The surface covered by this nanobody lay on two helical stretches of a putative pterin-4-alpha-carbinolamine dehydratase from Micromonosporaceae. It offered a patch of leucine, alanine and tyrosine side chains, bordered by acidic residues and arginines. Every structure and every verdict on binding below came from computation, not measurement.

The target sequence was: MRALFGGRAKLDYLSDALTLLNGWTREGEQIRRTLVIDDTQHAALTERVKVVADALHLRPEISRRADHTQICVGHDSTPLTEGEVLLAARIEDAYRAVAEPGDGRPN

The starting nanobody sequence was: QWQLVESGGGLVQAGGSLRLSCTASGFTVSTANTGWYRQTAGNEREWVAFILPSGLTIYADSVKGRFTISRDNAKNTVYLQMNSLKPEDTAVYYCAAKLPGMPTPSWGQGTPVTVSS

A model of the two together, with the target as the first chain:
């Protein structure tokens, strides 16, 4: 499937796909997610992200500053692919599993 | 200009199936990133499934293997086939779409789904 610009359009729709994923931003060929989570959640998220990234043959960078965890995917010298968007979706699944495991908290 | 209209929601027994439809007007659905989200009372809206212009589909783990997103270009419609429904799938389901070059996504009004045990 292609856009009407006379070439492959996957870079255009990849940027737009990120607007449908909550909290992901793009700068050049990198995408970022910043989460406010505690140290226990950060450790659990990091392990889950490593597993899903290995399955997709991708190497996200995960960093921690105070109560913020930042996950960066992609490299400025390499165009984004659908693989990075898929990894972002898997990271959102991992975050859900870490942040709210369903402990019976009232609504 | 752009509109998305969801339909197909309702009440269904656990283990049952529903098919949600999202019909687009004002743009061609095959050129858009289109997705389904759901929202339960007291919670934020969560993504469920996306279909990209390439045809790549992406599913949240909670629905993988049970839900299928698909596209019918002749009807300018995106579907969410929901099988093996569970009470925890109860939510208002929303369709959203984003085209290249447009500043914001378009959202539908939502279609409620209730799964009884």
């Amino acid at each position: 499937m292609r856009a009407l610009f006379g070439g492959r359009a996957k870079l255009d729709y990849l940027s737009d796909a990120l607007t449908l994923l909550n909290g992901w931003t793009r700068e050049g060929e990198q995408i970022r997610r910043t989460l406010v989570i505690d140290d226990t959640q950060h450790a659990a998220l990091t392990e889950r992200v490593k597993v899903v990234a290995d399955a997709l043959h991708l190497r996200p960078e995960i960093s921690r500053r105070a109560d913020h965890t930042q996950i960066c995917v992609g490299h400025d010298s390499t165009p984004l692919t659908e693989g990075e968007v898929l990894l972002a979706a898997r990271i959102e699944d991992a975050y859900r599993a870490v942040a709210e495991p369903g402990d019976g908290r009232p609504n | 200009q752009w509109q998305l209209v969801e339909s197909g929601g309702g009440l269904v027994q656990a283990g049952g199936s529903l098919r949600l439809s999202c019909t687009a007007s004002g743009f061609t659905v095959s050129t858009a990133n289109t997705g389904w989200y759901r929202q339960t009372a007291g919670n934020e809206r969560e993504w469920v499934a996306f279909i990209l212009p390439s045809g790549l589909t992406i599913y949240a783990d909670s629905v993988k293997g049970r839900f299928t997103i698909s596209r019918d270009n002749a009807k300018n419609t995106v579907y969410l086939q929901m099988n093996s429904l569970k009470p925890e799938d109860t939510a208002v389901y929303y369709c959203a779409a984003k085209l290249p070059g447009m500043p914001t996504p378009s959202w539908g009004q939502g279609t409620p789904v209730t799964v009884s045990s």

Residues were numbered sequentially along each chain, without an antibody numbering scheme. In the starting model, the binder's CDR1 and CDR2 loops met target Tyr13, CDR2 also reached Glu82, and CDR3 lay against Asp12 and Asp16. Binder Tyr37, Trp47 and Phe50 covered target Leu20 and Leu21, while framework Glu46 formed a salt bridge with target Arg96. Each design was made from the best one so far, called the parent, and compared with it.

The predicted affinity conferred by Leu52→Met with Pro100→Arg trailed that of the parent. Binder Leu52 had rested against target Tyr13 and Glu82, and Pro100 against target Asp12. Arginine might seem a natural partner for that aspartate, but the variant could not be placed reliably on the target, so there was no evidence of a salt bridge.

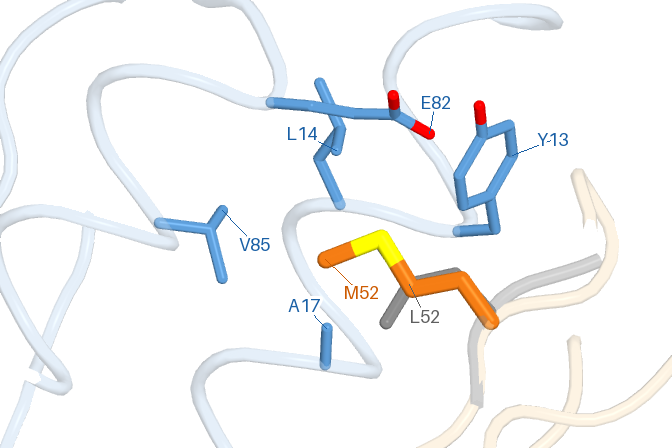
Leu52→Met is shown near target Tyr13 and Glu82, with the old side chain gray, the new one orange and target residues blue. The close-ups each come from a single predicted structure, whose polar contacts are dashed; some don't hold up in repeat predictions, and the text doesn't count them.

When Thr34→Ile and Leu56→Lys were introduced into the parent, predicted binding was greatly weakened. Thr34 in CDR1 had only grazed target Leu20, whereas Leu56 in CDR2 had packed against target Glu82. No dependable model of the new complex emerged. The closer contact made position 56 the likelier cause, although the pair did not separate the two effects.

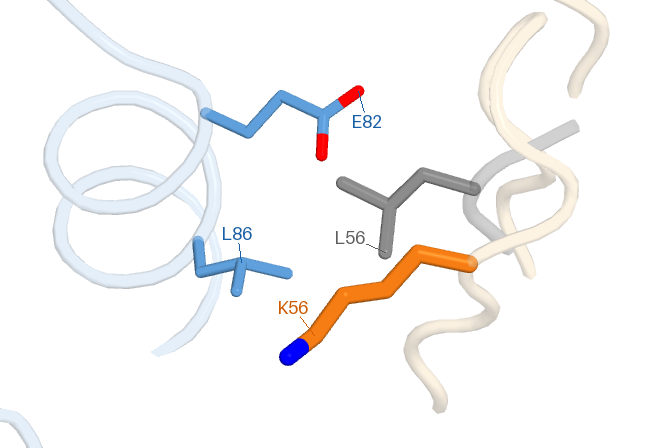
Leu56→Lys is shown beside target Glu82 and Leu86.

For the Pro53→Ser and Leu99→Ala variant, the interface was predicted to bind worse. The ring of binder Pro53 had lain against target Tyr13, while Leu99 had hardly reached target Asp16. A small polar serine may have been a poor cover for the aromatic ring, though the variant's position was too uncertain to show this.

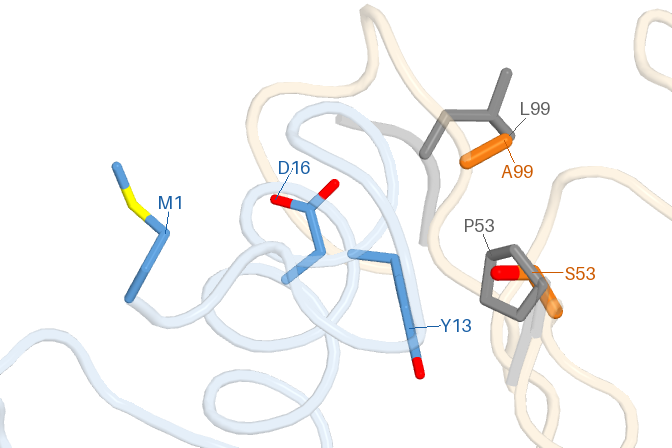
Pro53→Ser and Leu99→Ala are shown with target Tyr13 and Asp16.

The design carrying Pro53→Ala and Gly101→Tyr was expected to bind far more weakly than the parent. Alanine offered target Tyr13 less surface than proline had, and tyrosine put a large ring where a flexible CDR3 glycine had skimmed target Asp16. Either change could have been harmful, and the new contacts could not be established.

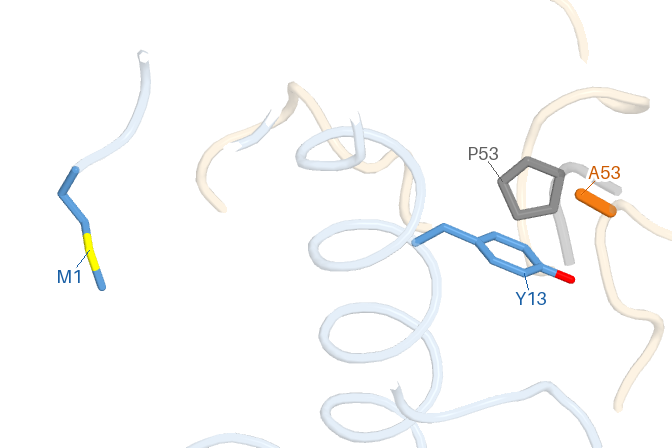
Pro53→Ala is shown near target Met1 and Tyr13.

The computed affinity with Leu52→Ile and Ser54→Arg fell far below the parent's. Binder Leu52 had touched target Tyr13 and Glu82, and Ser54 had hydrogen-bonded to that same glutamate. Isoleucine moved a branch closer to the backbone, while arginine replaced a short hydroxyl-bearing side chain with a long charged one. The altered CDR2 was left without a convincing fit.

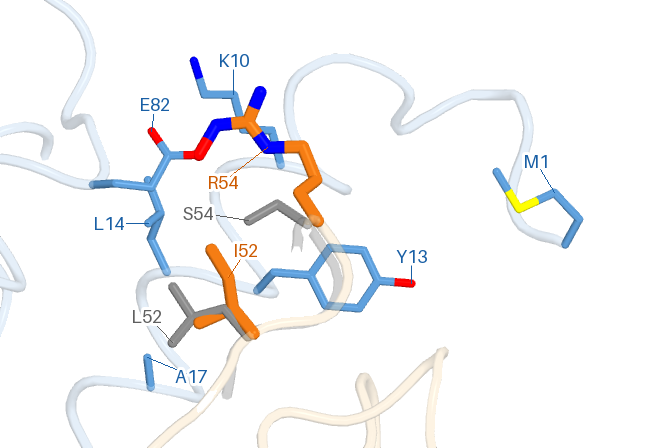
Leu52→Ile and Ser54→Arg are shown among target Lys10, Tyr13, Ala17 and Glu82.

When Ser30→Ile and Asn33→Ile were introduced, modelled binding weakened. In CDR1, Ser30 had made no consistent contact, but Asn33 had hydrogen-bonded to the backbone of target Tyr13 and leaned on Asp16 and Ala17. The new arrangement was unresolved, but an isoleucine side chain cannot form that bond, which suggested a cause.

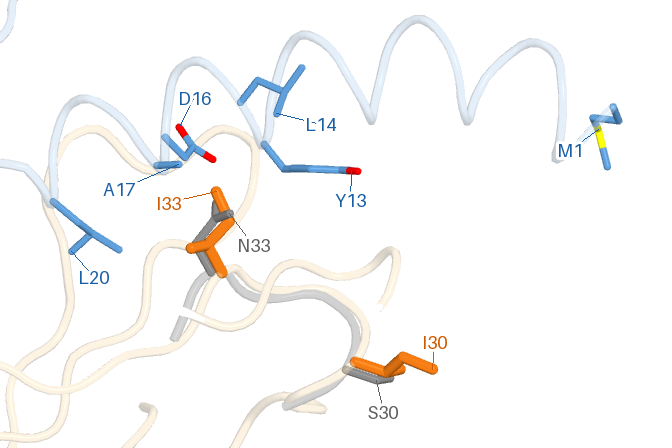
Asn33→Ile and Ser30→Ile are shown with target Tyr13, Asp16 and Ala17.

For the Leu56→Arg variant, the interface was computed to bind far worse. The binder's leucine had packed against target Glu82, and with arginine there the nanobody had no reliable placement. This single mutation echoed the earlier lysine design, suggesting that the site favored leucine's shape and nonpolar surface over a positive charge, despite the acid next to it.

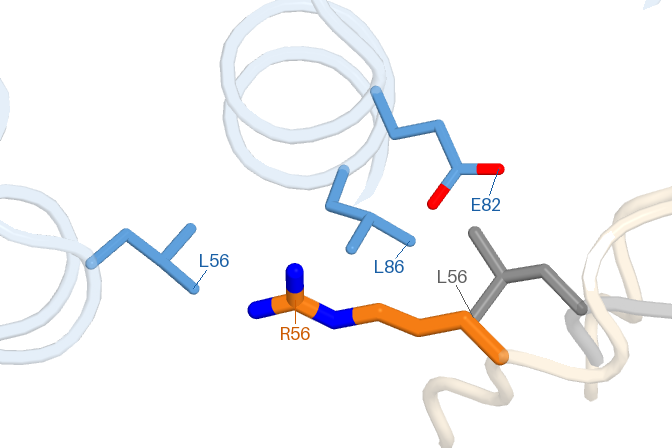
Binder Leu56→Arg is shown with target Glu82, Leu86 and the target's own Leu56.

The Pro100→Ser variant was expected to bind more tightly than the parent. Proline had packed against target Asp12, whereas serine made a hydrogen bond through its backbone to target Asp16. Replacing proline frees a backbone NH and relaxes the chain, which plausibly let CDR3 engage the aspartate. This design became the parent.

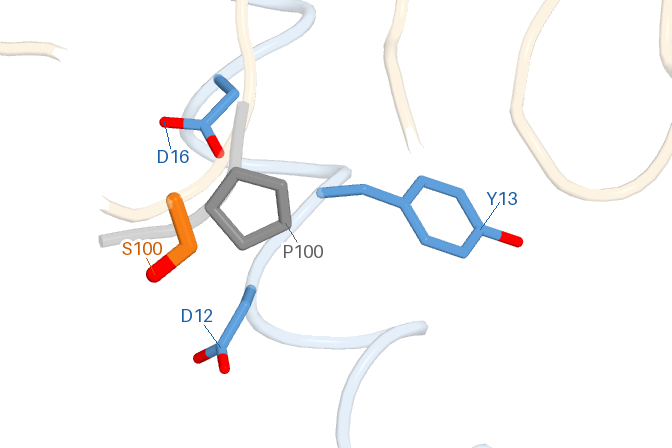
Pro100→Ser is shown beside target Asp12, Tyr13 and Asp16.

The predicted affinity conferred by Leu52→Ile with Ser54→Ile lagged far behind that of the new parent. The mutations reshaped the binder's contact with target Tyr13 and Glu82 and removed the hydroxyl bonded to Glu82, and no trustworthy complex resulted. Isoleucine at 52 had now appeared in two large losses, though always alongside a change at 54.

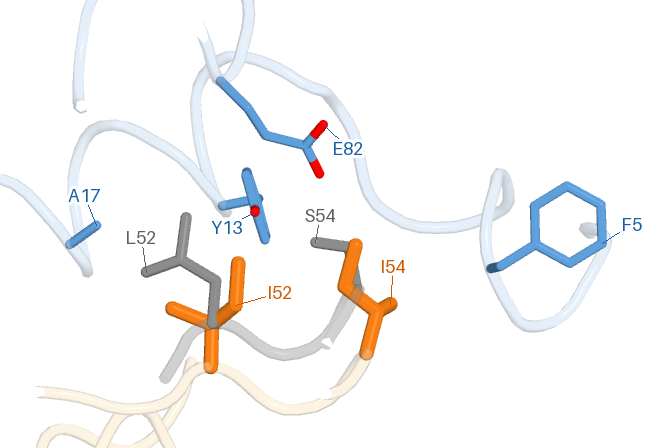
Leu52→Ile and Ser54→Ile are shown with target Tyr13, Ala17 and Glu82.

When Thr34→Val and Phe50→Gln were introduced into the parent, predicted binding improved. Binder Phe50 had covered target Leu20 and Leu21. Glutamine gave up Leu21 but kept Leu20 and hydrogen-bonded to the backbone of target Ala17, against which binder Leu52 now also packed. Val34, like threonine, merely brushed Leu20. The contacts pointed to glutamine, whose amide could satisfy a backbone group as a phenyl ring could not, but its effect was not isolated. Both mutations were carried forward.

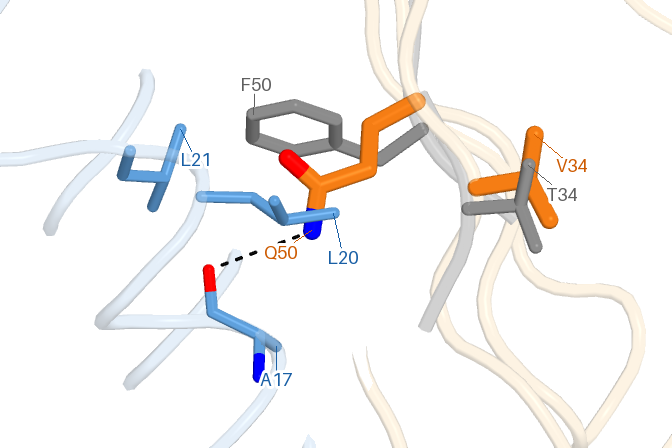
Phe50→Gln and Thr34→Val are shown with target Ala17, Leu20 and Leu21.

For the Lys98→Phe and Leu99→Ile variant, the modelled interface bound far worse. Lys98 in CDR3 had lain along target Asp16, Thr19 and Leu20 and formed a salt bridge with Asp16, which binder Leu99 scarcely touched. Phenylalanine kept a hydrophobic surface but lacked the charge, a likely cost, although its own contacts remained uncertain.

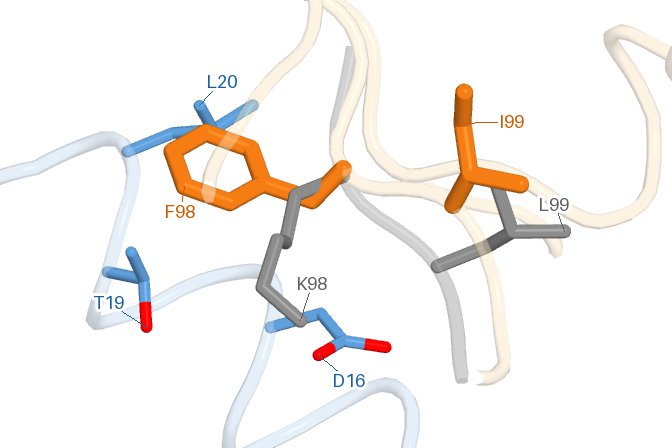
Lys98→Phe and Leu99→Ile are overlaid on the parent's pose near target Asp16, Thr19 and Leu20.

The design with Ser54→Asp and Lys98→Val was expected to bind much more weakly than the parent. Aspartate put a negative charge where serine had bonded to target Glu82, and valine could not replace lysine's salt bridge to target Asp16. With no credible structure for the variant, either repulsion or lost attraction could have explained the result.

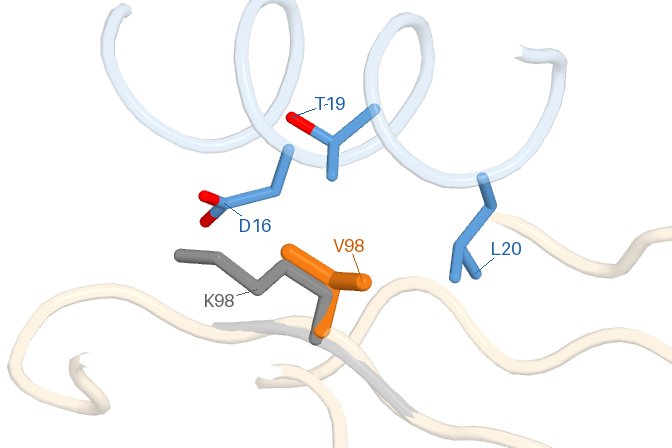
Lys98→Val is overlaid on the parent's pose beside target Asp16, Thr19 and Leu20.

The computed affinity conferred by Val34→Thr and Ser100→Pro, both returns to starting residues, trailed that of the parent. Binder position 34 stayed at the fringe of target Leu20, but proline lost the backbone hydrogen bond to target Asp16 and kept only a glancing contact. This agreed with the earlier gain from serine alone, and the parent retained Val34 and Ser100.

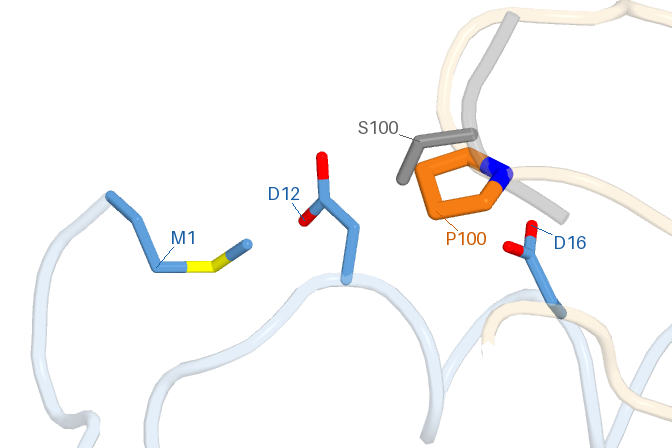
Ser100→Pro is shown near target Asp12 and Asp16.

When Pro53→Val and Leu99→Gln were introduced, modelled binding improved. Valine packed against target Tyr13 as proline had, and glutamine remained as marginal to target Asp16 as leucine. The differences lay nearby: binder Gln50, Ser54 and Ser100 gained packing against target Ala17, Tyr13 and Asp12, respectively. Meanwhile, binder Asn33 stopped packing against Asp16 and Ala17, and binder Leu52 against Glu82. The loops may have settled into a better fit, but neither mutation could be credited alone. Both passed into the new parent.

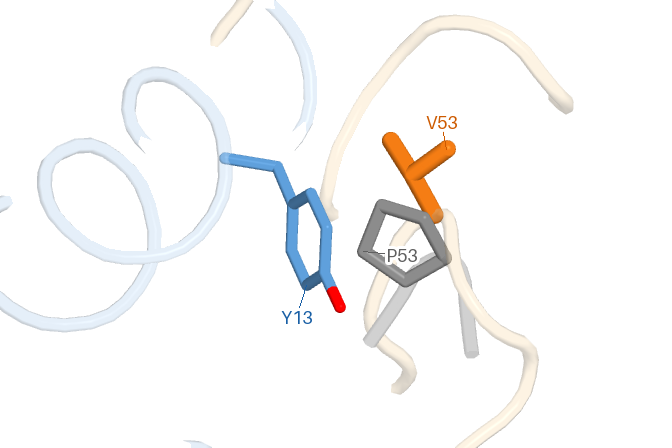
Pro53→Val is shown against target Tyr13.

For the Lys98→Pro variant, the interface was predicted to bind far worse. Proline had neither the charge to pair with target Asp16 nor lysine's reach along Thr19 and Leu20, and it may also have distorted CDR3. The complex could not be modelled with confidence. This time the loss belonged to position 98 alone.

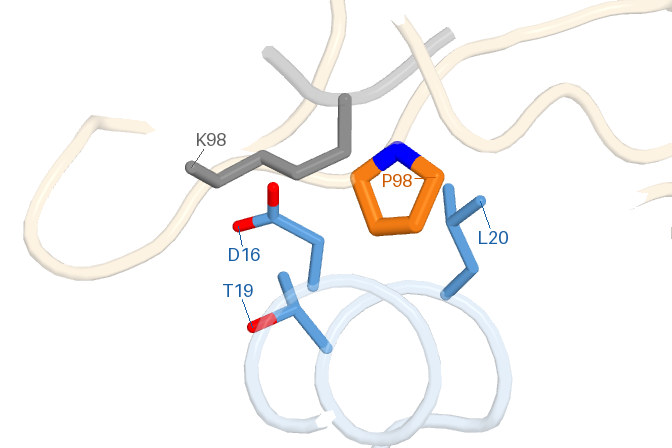
Lys98→Pro is overlaid on the parent's pose with target Asp16, Thr19 and Leu20.

The Gln50→Phe and Val53→Ile variant was expected to bind far more weakly than the parent. Phenylalanine regained target Leu21 but lost both the hydrogen bond and the packing at Ala17, while isoleucine still lay against target Tyr13. Binder Leu52 traded target Ala17 for Glu82, and Ser100 lost its packing against target Asp12. This strengthened the case for glutamine at 50, though extra bulk at 53 might have contributed.

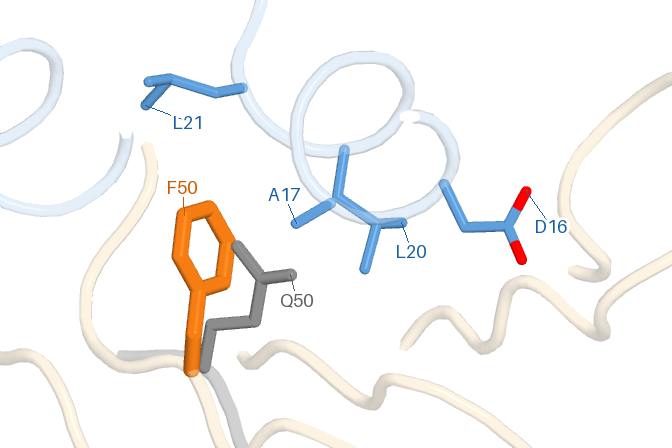
Gln50→Phe is shown with target Ala17, Leu20 and Leu21.

The predicted affinity conferred by Asn33→Leu fell far short of the parent's. Binder Asn33 had hydrogen-bonded to the backbone of target Tyr13, and the leucine variant had no well-defined position on the target. Leucine is similar in size but lacks the amide, so this result, like the earlier one with isoleucine, suggested that the polar group mattered.

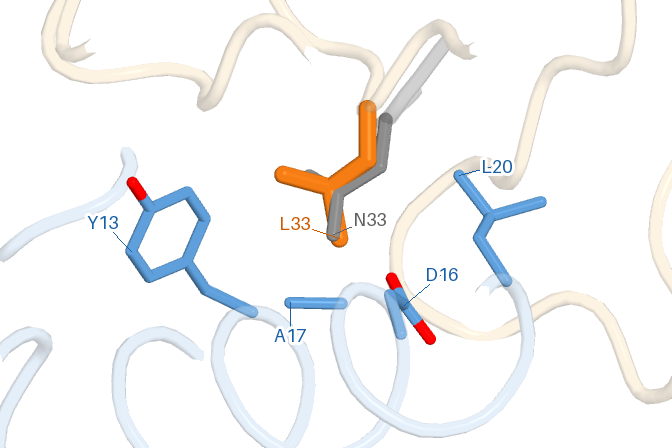
Asn33→Leu is shown near target Tyr13, Asp16 and Ala17.

When Ser54→Arg was introduced, predicted binding was left essentially unchanged. Arginine kept the packing against target Tyr13, lost the hydrogen bond to Glu82 and approached the similarly charged target Lys10, while binder Leu52 regained contact with Glu82. The serine's bond therefore seemed dispensable here. That cast more suspicion on Leu52→Ile in the earlier pairs, although those had different parents. The arginine was not carried forward.

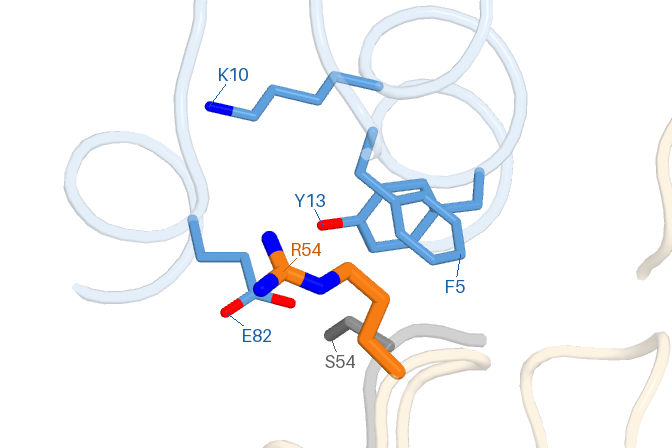
Ser54→Arg is shown among target Lys10, Tyr13 and Glu82.

The best design overall combined Thr34→Val, Phe50→Gln, Pro53→Val, Leu99→Gln and Pro100→Ser. Its interface was modelled with confidence, and it was predicted to bind far better than the starting nanobody.

Its sequence was: QWQLVESGGGLVQAGGSLRLSCTASGFTVSTANVGWYRQTAGNEREWVAQILVSGLTIYADSVKGRFTISRDNAKNTVYLQMNSLKPEDTAVYYCAAKQSGMPTPSWGQGTPVTVSS

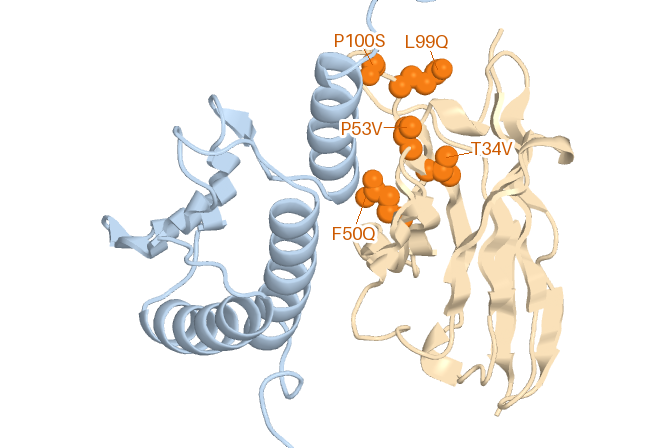
The whole final complex is shown with the target pale blue, the binder pale orange and the side chains that differ from the start as orange spheres.

The predictions favored a binder that combined packing with well-placed polar groups along the target helix from Asp12 to Leu21. Amides suited binder positions 33 and 50, where they bonded to the backbone of target Tyr13 and Ala17. Target Asp16 was best served by lysine at 98 and serine at 100, which in the final model bonded through both backbone and side chain. In CDR2, the favored residues were moderately sized and nonpolar: Leu52 and Val53 against target Tyr13, and Leu56 against target Glu82. Binder Tyr37, Glu46, Trp47, Tyr59, Asp61 and Pro105 also made contacts but were never varied, and the separate value of Val34 and Gln99 remained unknown.

The predictions disfavored hydrophobic replacements for Asn33 or Lys98, a positive charge at 56 and proline at 100. On the less certain evidence of paired mutations, they also disfavored phenylalanine at 50, isoleucine or methionine at 52, and very small side chains at 53. Placing a positive residue near a target acid brought no predicted gain, whereas the favored designs kept the existing salt bridges and added hydrogen bonds to target Asp16 and Ala17.